# Side-chain replacements in a nanobody against a menaquinone reductase subunit

The target is the iron-sulfur cluster-binding subunit of a bacterial menaquinone reductase.

Target sequence: MVRWAMAIDLEKCSGCQACVVACAAENNVPLGSPQEATMGRLIRWLQMLPRIEGEYPHVRAEVIPMMCFQCERPPCTYVCPVAATYKNPQGIVAQIYWRCIGCRYCVNACPFTLKWFNWFQPRWPATMAEATNPDVSLRDKGVTEKCTFCHHRLQQAKDRTRAEGRPLRPEDYRPACVEACPQGALVFGDLDDPESPVARLARSPRAFRFLEELGTQPKVYFLAATPEA

Starting nanobody, numbered sequentially rather than by an antibody scheme: EVQLVESGGGLVQPGGSLTLSCAASGFTSSEYTGAWYRQAPGKKRELVAGIASNGHPFYADSVKGRFTISRDNAKNSVYLQMNSLRAEDTAVYYCAALIYDPEHGGYQLYWGQGTLVTVSS

Modelled complex:
Amino acid sequence: MVRWAMAIDLEKCSGCQACVVACAAENNVPLGSPQEATMGRLIRWLQMLPRIEGEYPHVRAEVIPMMCFQCERPPCTYVCPVAATYKNPQGIVAQIYWRCIGCRYCVNACPFTLKWFNWFQPRWPATMAEATNPDVSLRDKGVTEKCTFCHHRLQQAKDRTRAEGRPLRPEDYRPACVEACPQGALVFGDLDDPESPVARLARSPRAFRFLEELGTQPKVYFLAATPEA
Amino acid sequence: EVQLVESGGGLVQPGGSLTLSCAASGFTSSEYTGAWYRQAPGKKRELVAGIASNGHPFYADSVKGRFTISRDNAKNSVYLQMNSLRAEDTAVYYCAALIYDPEHGGYQLYWGQGTLVTVSS
Repeated sequence: MVRWAMAIDLEKCSGCQACVVACAAENNVPLGSPQEATMGRLIRWLQMLPRIEGEYPHVRAEVIPMMCFQCERPPCTYVCPVAATYKNPQGIVAQIYWRCIGCRYCVNACPFTLKWFNWFQPRWPATMAEATNPDVSLRDKGVTEKCTFCHHRLQQAKDRTRAEGRPLRPEDYRPACVEACPQGALVFGDLDDPESPVARLARSPRAFRFLEELGTQPKVYFLAATPEA
Repeated sequence: EVQLVESGGGLVQPGGSLTLSCAASGFTSSEYTGAWYRQAPGKKRELVAGIASNGHPFYADSVKGRFTISRDNAKNSVYLQMNSLRAEDTAVYYCAALIYDPEHGGYQLYWGQGTLVTVSS
């Protein structure tokens, strides 16, 4: 069984934000309003966050692509009273929007703050109503959402390979952000295949995960730029 | 308010060329990522090409070698040169831009209204 993971090579990332564009378009991320922005409530499934390293006076800053880490031990699933947030057999933390009761326990439980709540009716520009991606359900006010490693693409790959009478292979499924990266900085694949590129990167001495000490076991690995000696 | 306006769509014969442009207004920064998406009837919207603020382009596999994206920072405009057009390129083309907007609390993705490109004999 494939165990899906991502590795992000920060030496290769140019900060161009192609991945953010692709994610927003693929997953129908709604347009924010000035009111939502003022309240800090914009929904951003994939965003570039600043990373500030070093000590005075030697401080280095860069921007890092951040999306849900698809944890092996995801707190968001453990606190969901209705199983709207769940982990599938392939380790994807997915969402069933119609089950969501809007309690926001999952938002509060995520130590990475990578889960979002629709405080307001989400909006898409009228010119884009026909251009939203039909493969991804629109969300309503009062529902949580987050990156799902483009779970709809996994379901499409399963349906396609079943119709073709063949097993699912790792190359049949890639998230939109991985496809869009011009530098090849985002790598996706089977963490349990030791020869896969993602597994090799995850074992690199440069590899790290945010807040590993909390034990959630994130499946997004970051490769640091060559640090101080 | 941020606005994106597409232009340059039209009818063209297979093998022909067309240039799309997208003018962005309502902001003061040249630091944005511009992109073109397209949607054919009955198909999902797909990425065509994009260009980062540093000028680095990216392309869908289906258009590599035929399409070229460029930008003019002085005009806040992004251009898509489409060559060797095929019937399968027929779609409504949408400009998208990821732009820092302090009123909206950071970077946000904006969309234009679309311009129709028809490749037909």

All structures and effects on binding described here are computed, not measured.

## Round 1: Y107R

The starting nanobody is the first baseline, the design against which a variant is judged. Y107R replaces a CDR3 tyrosine that rests against target Gln17 with arginine.

The variant is predicted to bind worse, and Tyr107 is kept. No reliable binding geometry emerges, so the arginine's contacts are unknown. An aromatic ring can lie flat against a glutamine side chain, and a flexible, charged residue may supply that surface less well.

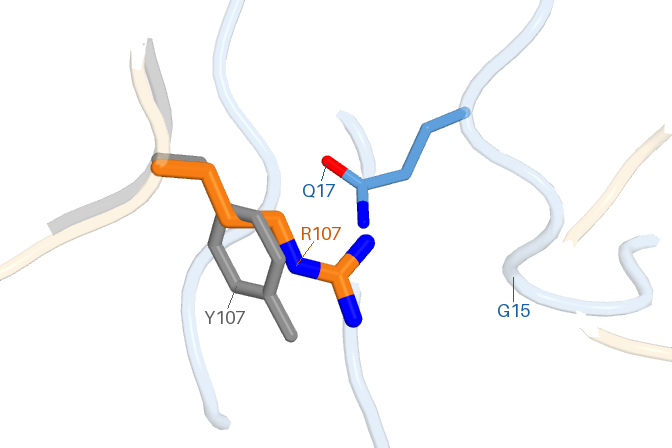
Y107R, overlaid on the baseline pose near target Gly15 and Gln17, with the old side chain in gray, the new one in orange and target residues in blue. Dashes in these pictures mark polar contacts in a single prediction; only those that persist from model to model count as bonds in the text.

## Round 2: G106E

Gly106 in CDR3 only grazes target Arg44. G106E gives this position a negatively charged side chain.

The replacement is predicted to impair binding and is not carried forward. The complex is too uncertain to show whether glutamate pairs with the arginine. Glycine permits backbone angles that other residues disfavor, and that freedom may matter more here than a nearby opposite charge.

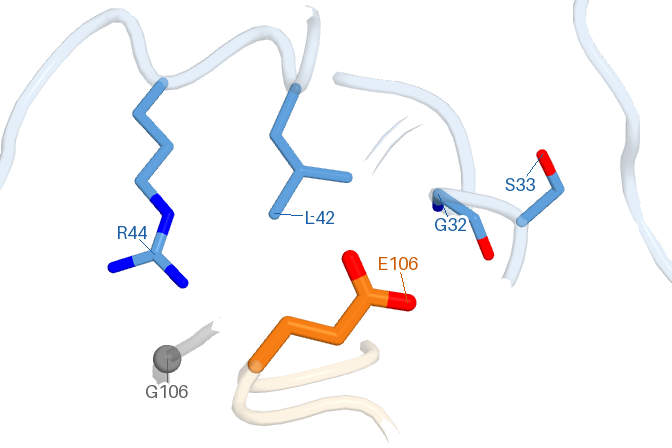
G106E with target Gly32, Ser33, Leu42 and Arg44.

## Round 3: Q108L

Q108L exchanges a CDR3 glutamine for leucine, which is similar in size but nonpolar. Gln108 lies against target Leu31 and Gly32 and forms a hydrogen bond to the Gly32 backbone.

This change is expected to reduce affinity, so the baseline stands. The variant cannot be placed on the target with confidence. A leucine side chain cannot form hydrogen bonds, and it plausibly leaves the target backbone without a polar partner.

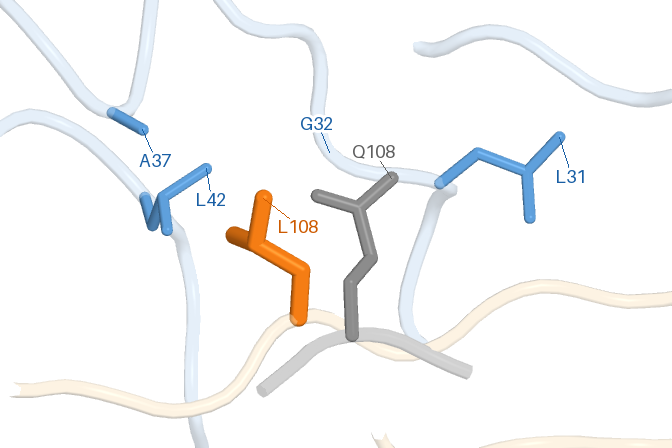
Q108L beside target Leu31, Gly32, Ala37 and Leu42.

## Round 4: F58E

Phe58 in CDR2 contacts target Ala18 and Pro182. F58E puts a carboxylate in place of its ring.

The replacement is predicted to be damaging, and Phe58 stays. No dependable contacts can be assigned to the glutamate. Alanine and proline offer a nonpolar surface, so the likely costs are lost packing and the removal of water from an unpaired charge.

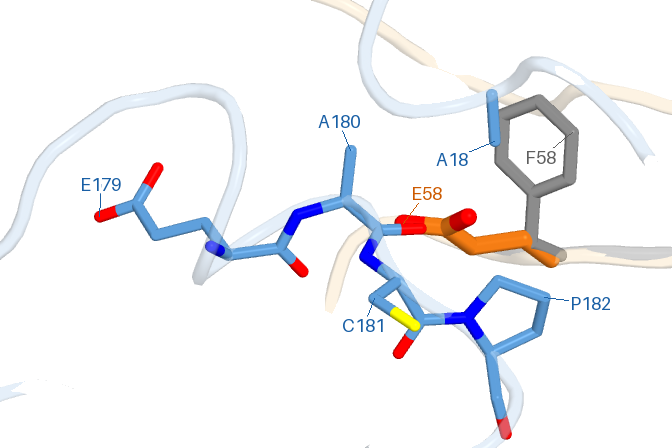
F58E, overlaid on the baseline pose, with target Ala18 and Glu179 through Pro182.

## Round 5: G105T

G105T adds a small, branched side chain to CDR3 at Gly105, whose backbone forms a hydrogen bond with target Arg44.

The threonine variant is predicted to bind worse and is set aside. Its position on the target is unresolved. Branching close to the main chain restricts backbone shape, which may keep the loop from presenting itself to the arginine.

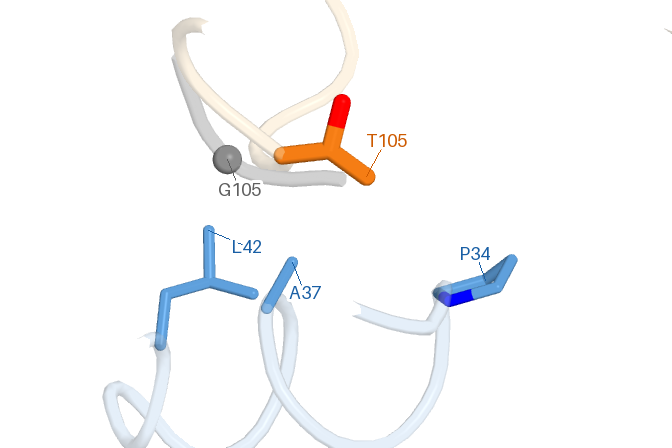
G105T near target Pro34, Ala37 and Leu42.

## Round 6: Q108I

Q108I places isoleucine at the CDR3 position where glutamine touches target Leu31 and hydrogen-bonds to the backbone of target Gly32.

Isoleucine is predicted to impair binding, leaving the baseline unchanged. Again no trustworthy complex is obtained. Two differently shaped nonpolar residues both fall short of glutamine, which suggests that its amide is the useful feature.

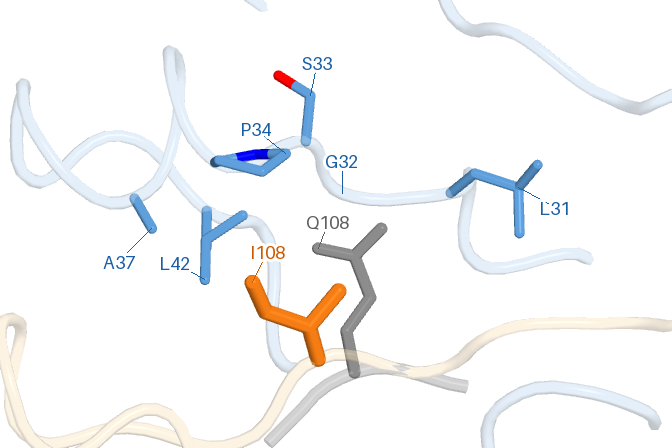
Q108I with target Leu31 through Pro34, Ala37 and Leu42.

## Round 7: A52G

Ala52 in CDR2 sits against target Cys16. A52G removes its methyl group.

The replacement is expected to reduce affinity, and Ala52 is retained. The variant's binding mode is uncertain. The methyl group may fill a small space against the cysteine, and glycine could also loosen CDR2.

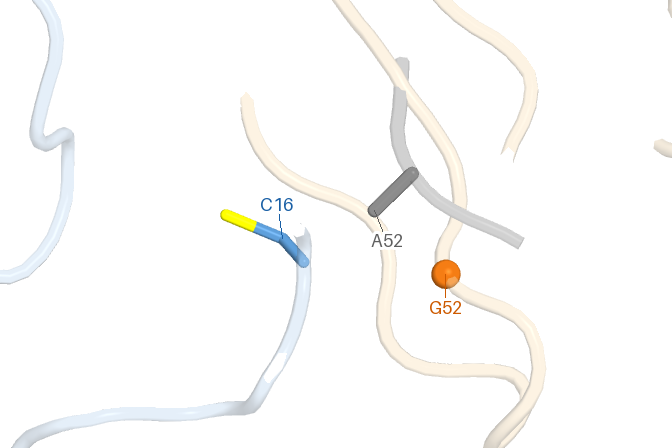
A52G next to target Cys16.

## Round 8: H104L

H104L replaces a polar ring in CDR3 with an aliphatic side chain. His104 contacts target Ser33 and Pro34, where a loop meets a helix.

The replacement is predicted to be advantageous, and this variant becomes the baseline. Leu104 keeps those contacts and also reaches target Gly32 and Ala37, while its backbone forms a hydrogen bond with target Arg44. Leucine probably fits this patch of small, uncharged residues more closely than histidine and is easier to bury.

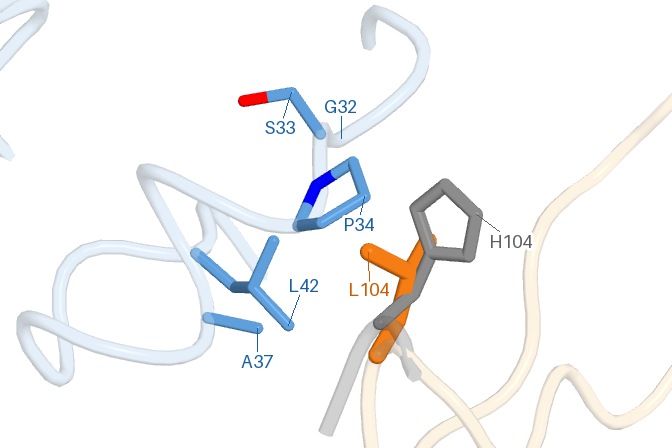
H104L with target Gly32, Ser33, Pro34, Ala37 and Leu42.

## Round 9: L104R

L104R puts arginine in place of the CDR3 leucine that covers target Gly32, Ser33, Pro34 and Ala37 and bonds through its backbone to target Arg44.

The variant is predicted to bind worse, so Leu104 remains. Arg104 still touches target Gly32 through Pro34, but the Ala37 contact and the bond to Arg44 disappear. Binder Arg45 also loses a hydrogen bond to the backbone of target Ala25. Taken with the histidine result, this suggests that the patch prefers a compact nonpolar side chain to a polar or charged one.

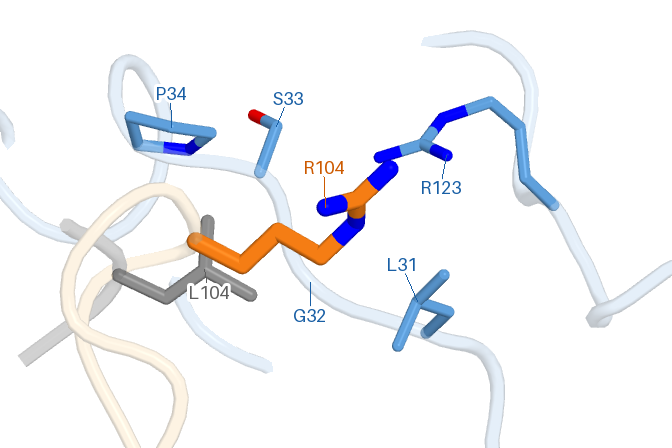
L104R, with the previous binder overlaid on the new pose, near target Leu31 through Pro34 and Arg123.

## Round 10: H56Q

His56 in CDR2 hydrogen-bonds to target Gln183 in the starting design but makes only marginal contact with it in the current baseline. H56Q substitutes glutamine.

The replacement is expected to enhance affinity greatly and joins H104L in the baseline. Gln56 forms a hydrogen bond with target Gln183 and settles against target Cys16 and Pro182. Its flexible chain likely follows this surface better than a rigid ring while still bringing a polar group to its partner.

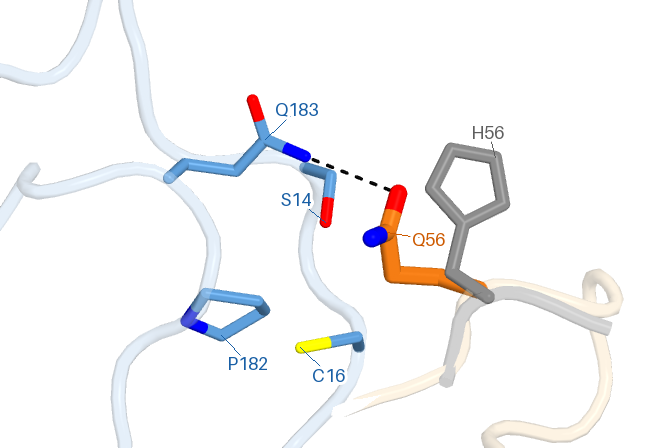
H56Q among target Ser14, Cys16, Pro182 and Gln183.

## Round 11: P57M

P57M changes the next CDR2 residue, a proline that just brushes target Pro182, to methionine.

The variant is predicted to bind better and becomes the baseline. Met57 also has little contact with Pro182, so its own packing does not explain the result. Elsewhere, binder Asn54 gains a hydrogen bond to the backbone of target Ser14, and binder Lys44 gains packing against target Asp135. Releasing the backbone constraint of proline may let CDR2 seat itself more favorably.

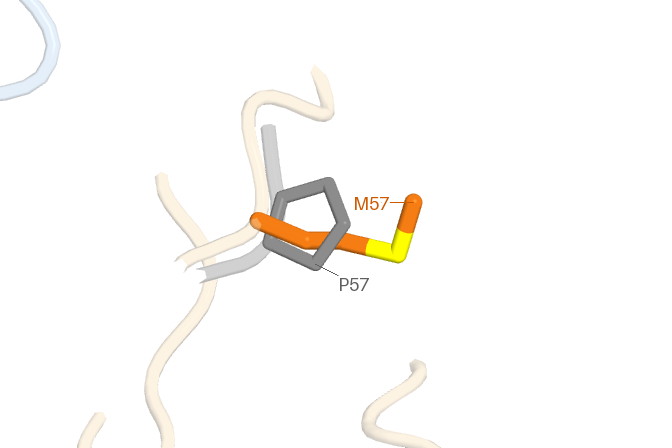
P57M, with no target residue close enough to be drawn.

## Round 12: L98F

Leu98 in CDR3 nestles against target Gln17 and the helical residues Val20 and Val21. L98F keeps the position nonpolar and makes it aromatic.

The replacement is predicted to be severely damaging, and Leu98 is kept. No credible arrangement of the complex is found. The space against the helix probably accommodates leucine but not a larger, rigid ring, so nonpolar character alone seems insufficient.

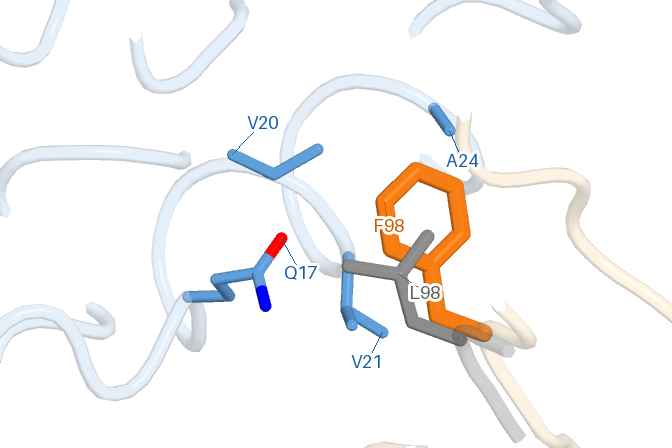
L98F with target Gln17, Val20, Val21 and Ala24.

## Round 13: Y110A

Y110A trims a CDR3 tyrosine that leans on target Leu31 down to a methyl group.

This change is predicted to impair binding strongly and is not adopted. Ala110 scarcely reaches Leu31. Binder Thr33 and Lys44 lose packing against target Val21 and Asp135, respectively, and binder Asn54 loses its bond to target Ser14. Meanwhile, binder Tyr37 gains hydrogen bonds to the backbones of target Val21 and Ala22, and binder Phe58 meets target Cys16, but these gains apparently do not compensate. Such scattered changes suggest that the tyrosine helps orient the nanobody as well as covering Leu31.

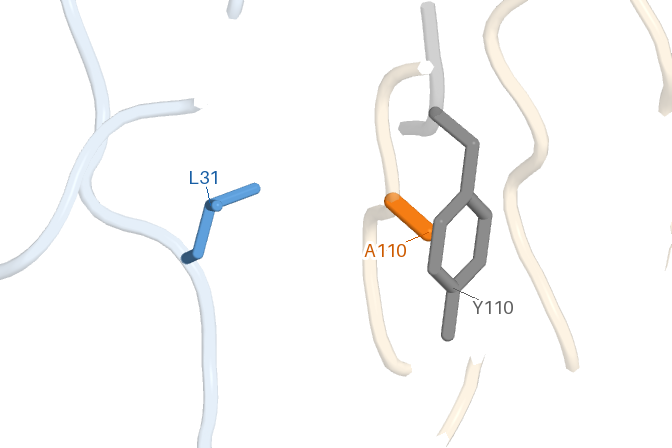
Y110A beside target Leu31.

## Round 14: E103M

Glu103 in CDR3 contacts target Pro34. E103M replaces it with an uncharged side chain of similar length.

The replacement is predicted to be tolerated, with binding about unchanged, and the baseline keeps Glu103. Met103 trades the Pro34 contact for a glancing one with target Ala37, while binder Leu47 gains contact with target Ala180. These changes may offset each other, and the negative charge appears dispensable.

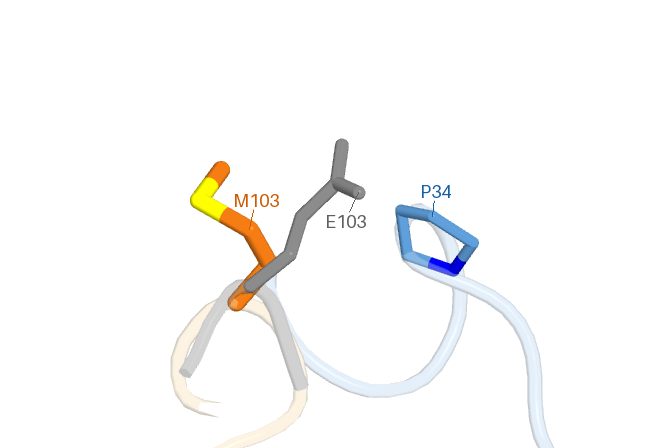
E103M near target Pro34.

## The best-ranked design

The best design carries H56Q, P57M and H104L and is predicted to bind far better than the starting nanobody. Its interface is modelled with confidence.

Final sequence: EVQLVESGGGLVQPGGSLTLSCAASGFTSSEYTGAWYRQAPGKKRELVAGIASNGQMFYADSVKGRFTISRDNAKNSVYLQMNSLRAEDTAVYYCAALIYDPELGGYQLYWGQGTLVTVSS

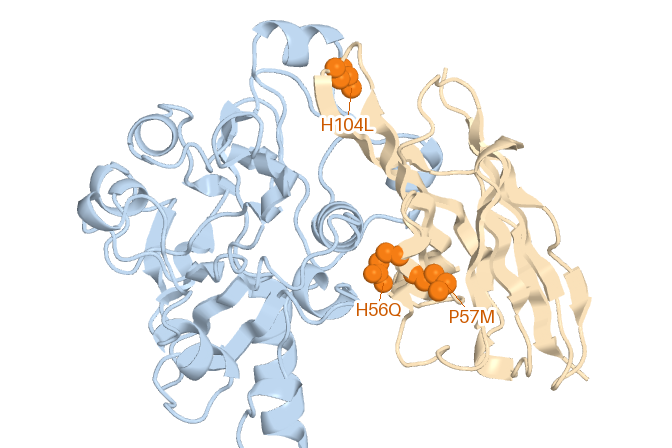
The final complex, with the target in pale blue, the binder in pale orange and the side chains from H56Q, P57M and H104L as orange spheres.

## What the predictions favor at this target

In CDR3, the predictions favor nonpolar side chains of fitting size: Leu98 against target Val20 and Val21, and Leu104 against target Gly32 through Pro34 and Ala37. Tyrosines at binder positions 107 and 110 cover target Gln17 and Leu31, respectively, and binder Gln108 offers an amide to the backbone of target Gly32. Glycine is preferred to the alternatives tried at 105 and 106, whereas 103 accepts glutamate or methionine.

In CDR2, they favor a flexible amide at 56 for target Gln183, a methyl group at 52 for target Cys16, and an aromatic ring at 58 for target Ala18 and Pro182. Methionine is preferred to proline at 57, probably for indirect reasons.

Other modelled contacts are untested by replacement. Binder Thr33, Tyr37, Leu109 and Trp111 line the target helix from Val21 to Ala25, and binder Lys44 forms a salt bridge with target Asp135.

The predictions argue against arginine at binder positions 104 and 107, glutamate at 58, and aliphatic residues in place of Gln108. The largest predicted losses of affinity come from enlarging Leu98 to phenylalanine and cutting Tyr110 back to alanine.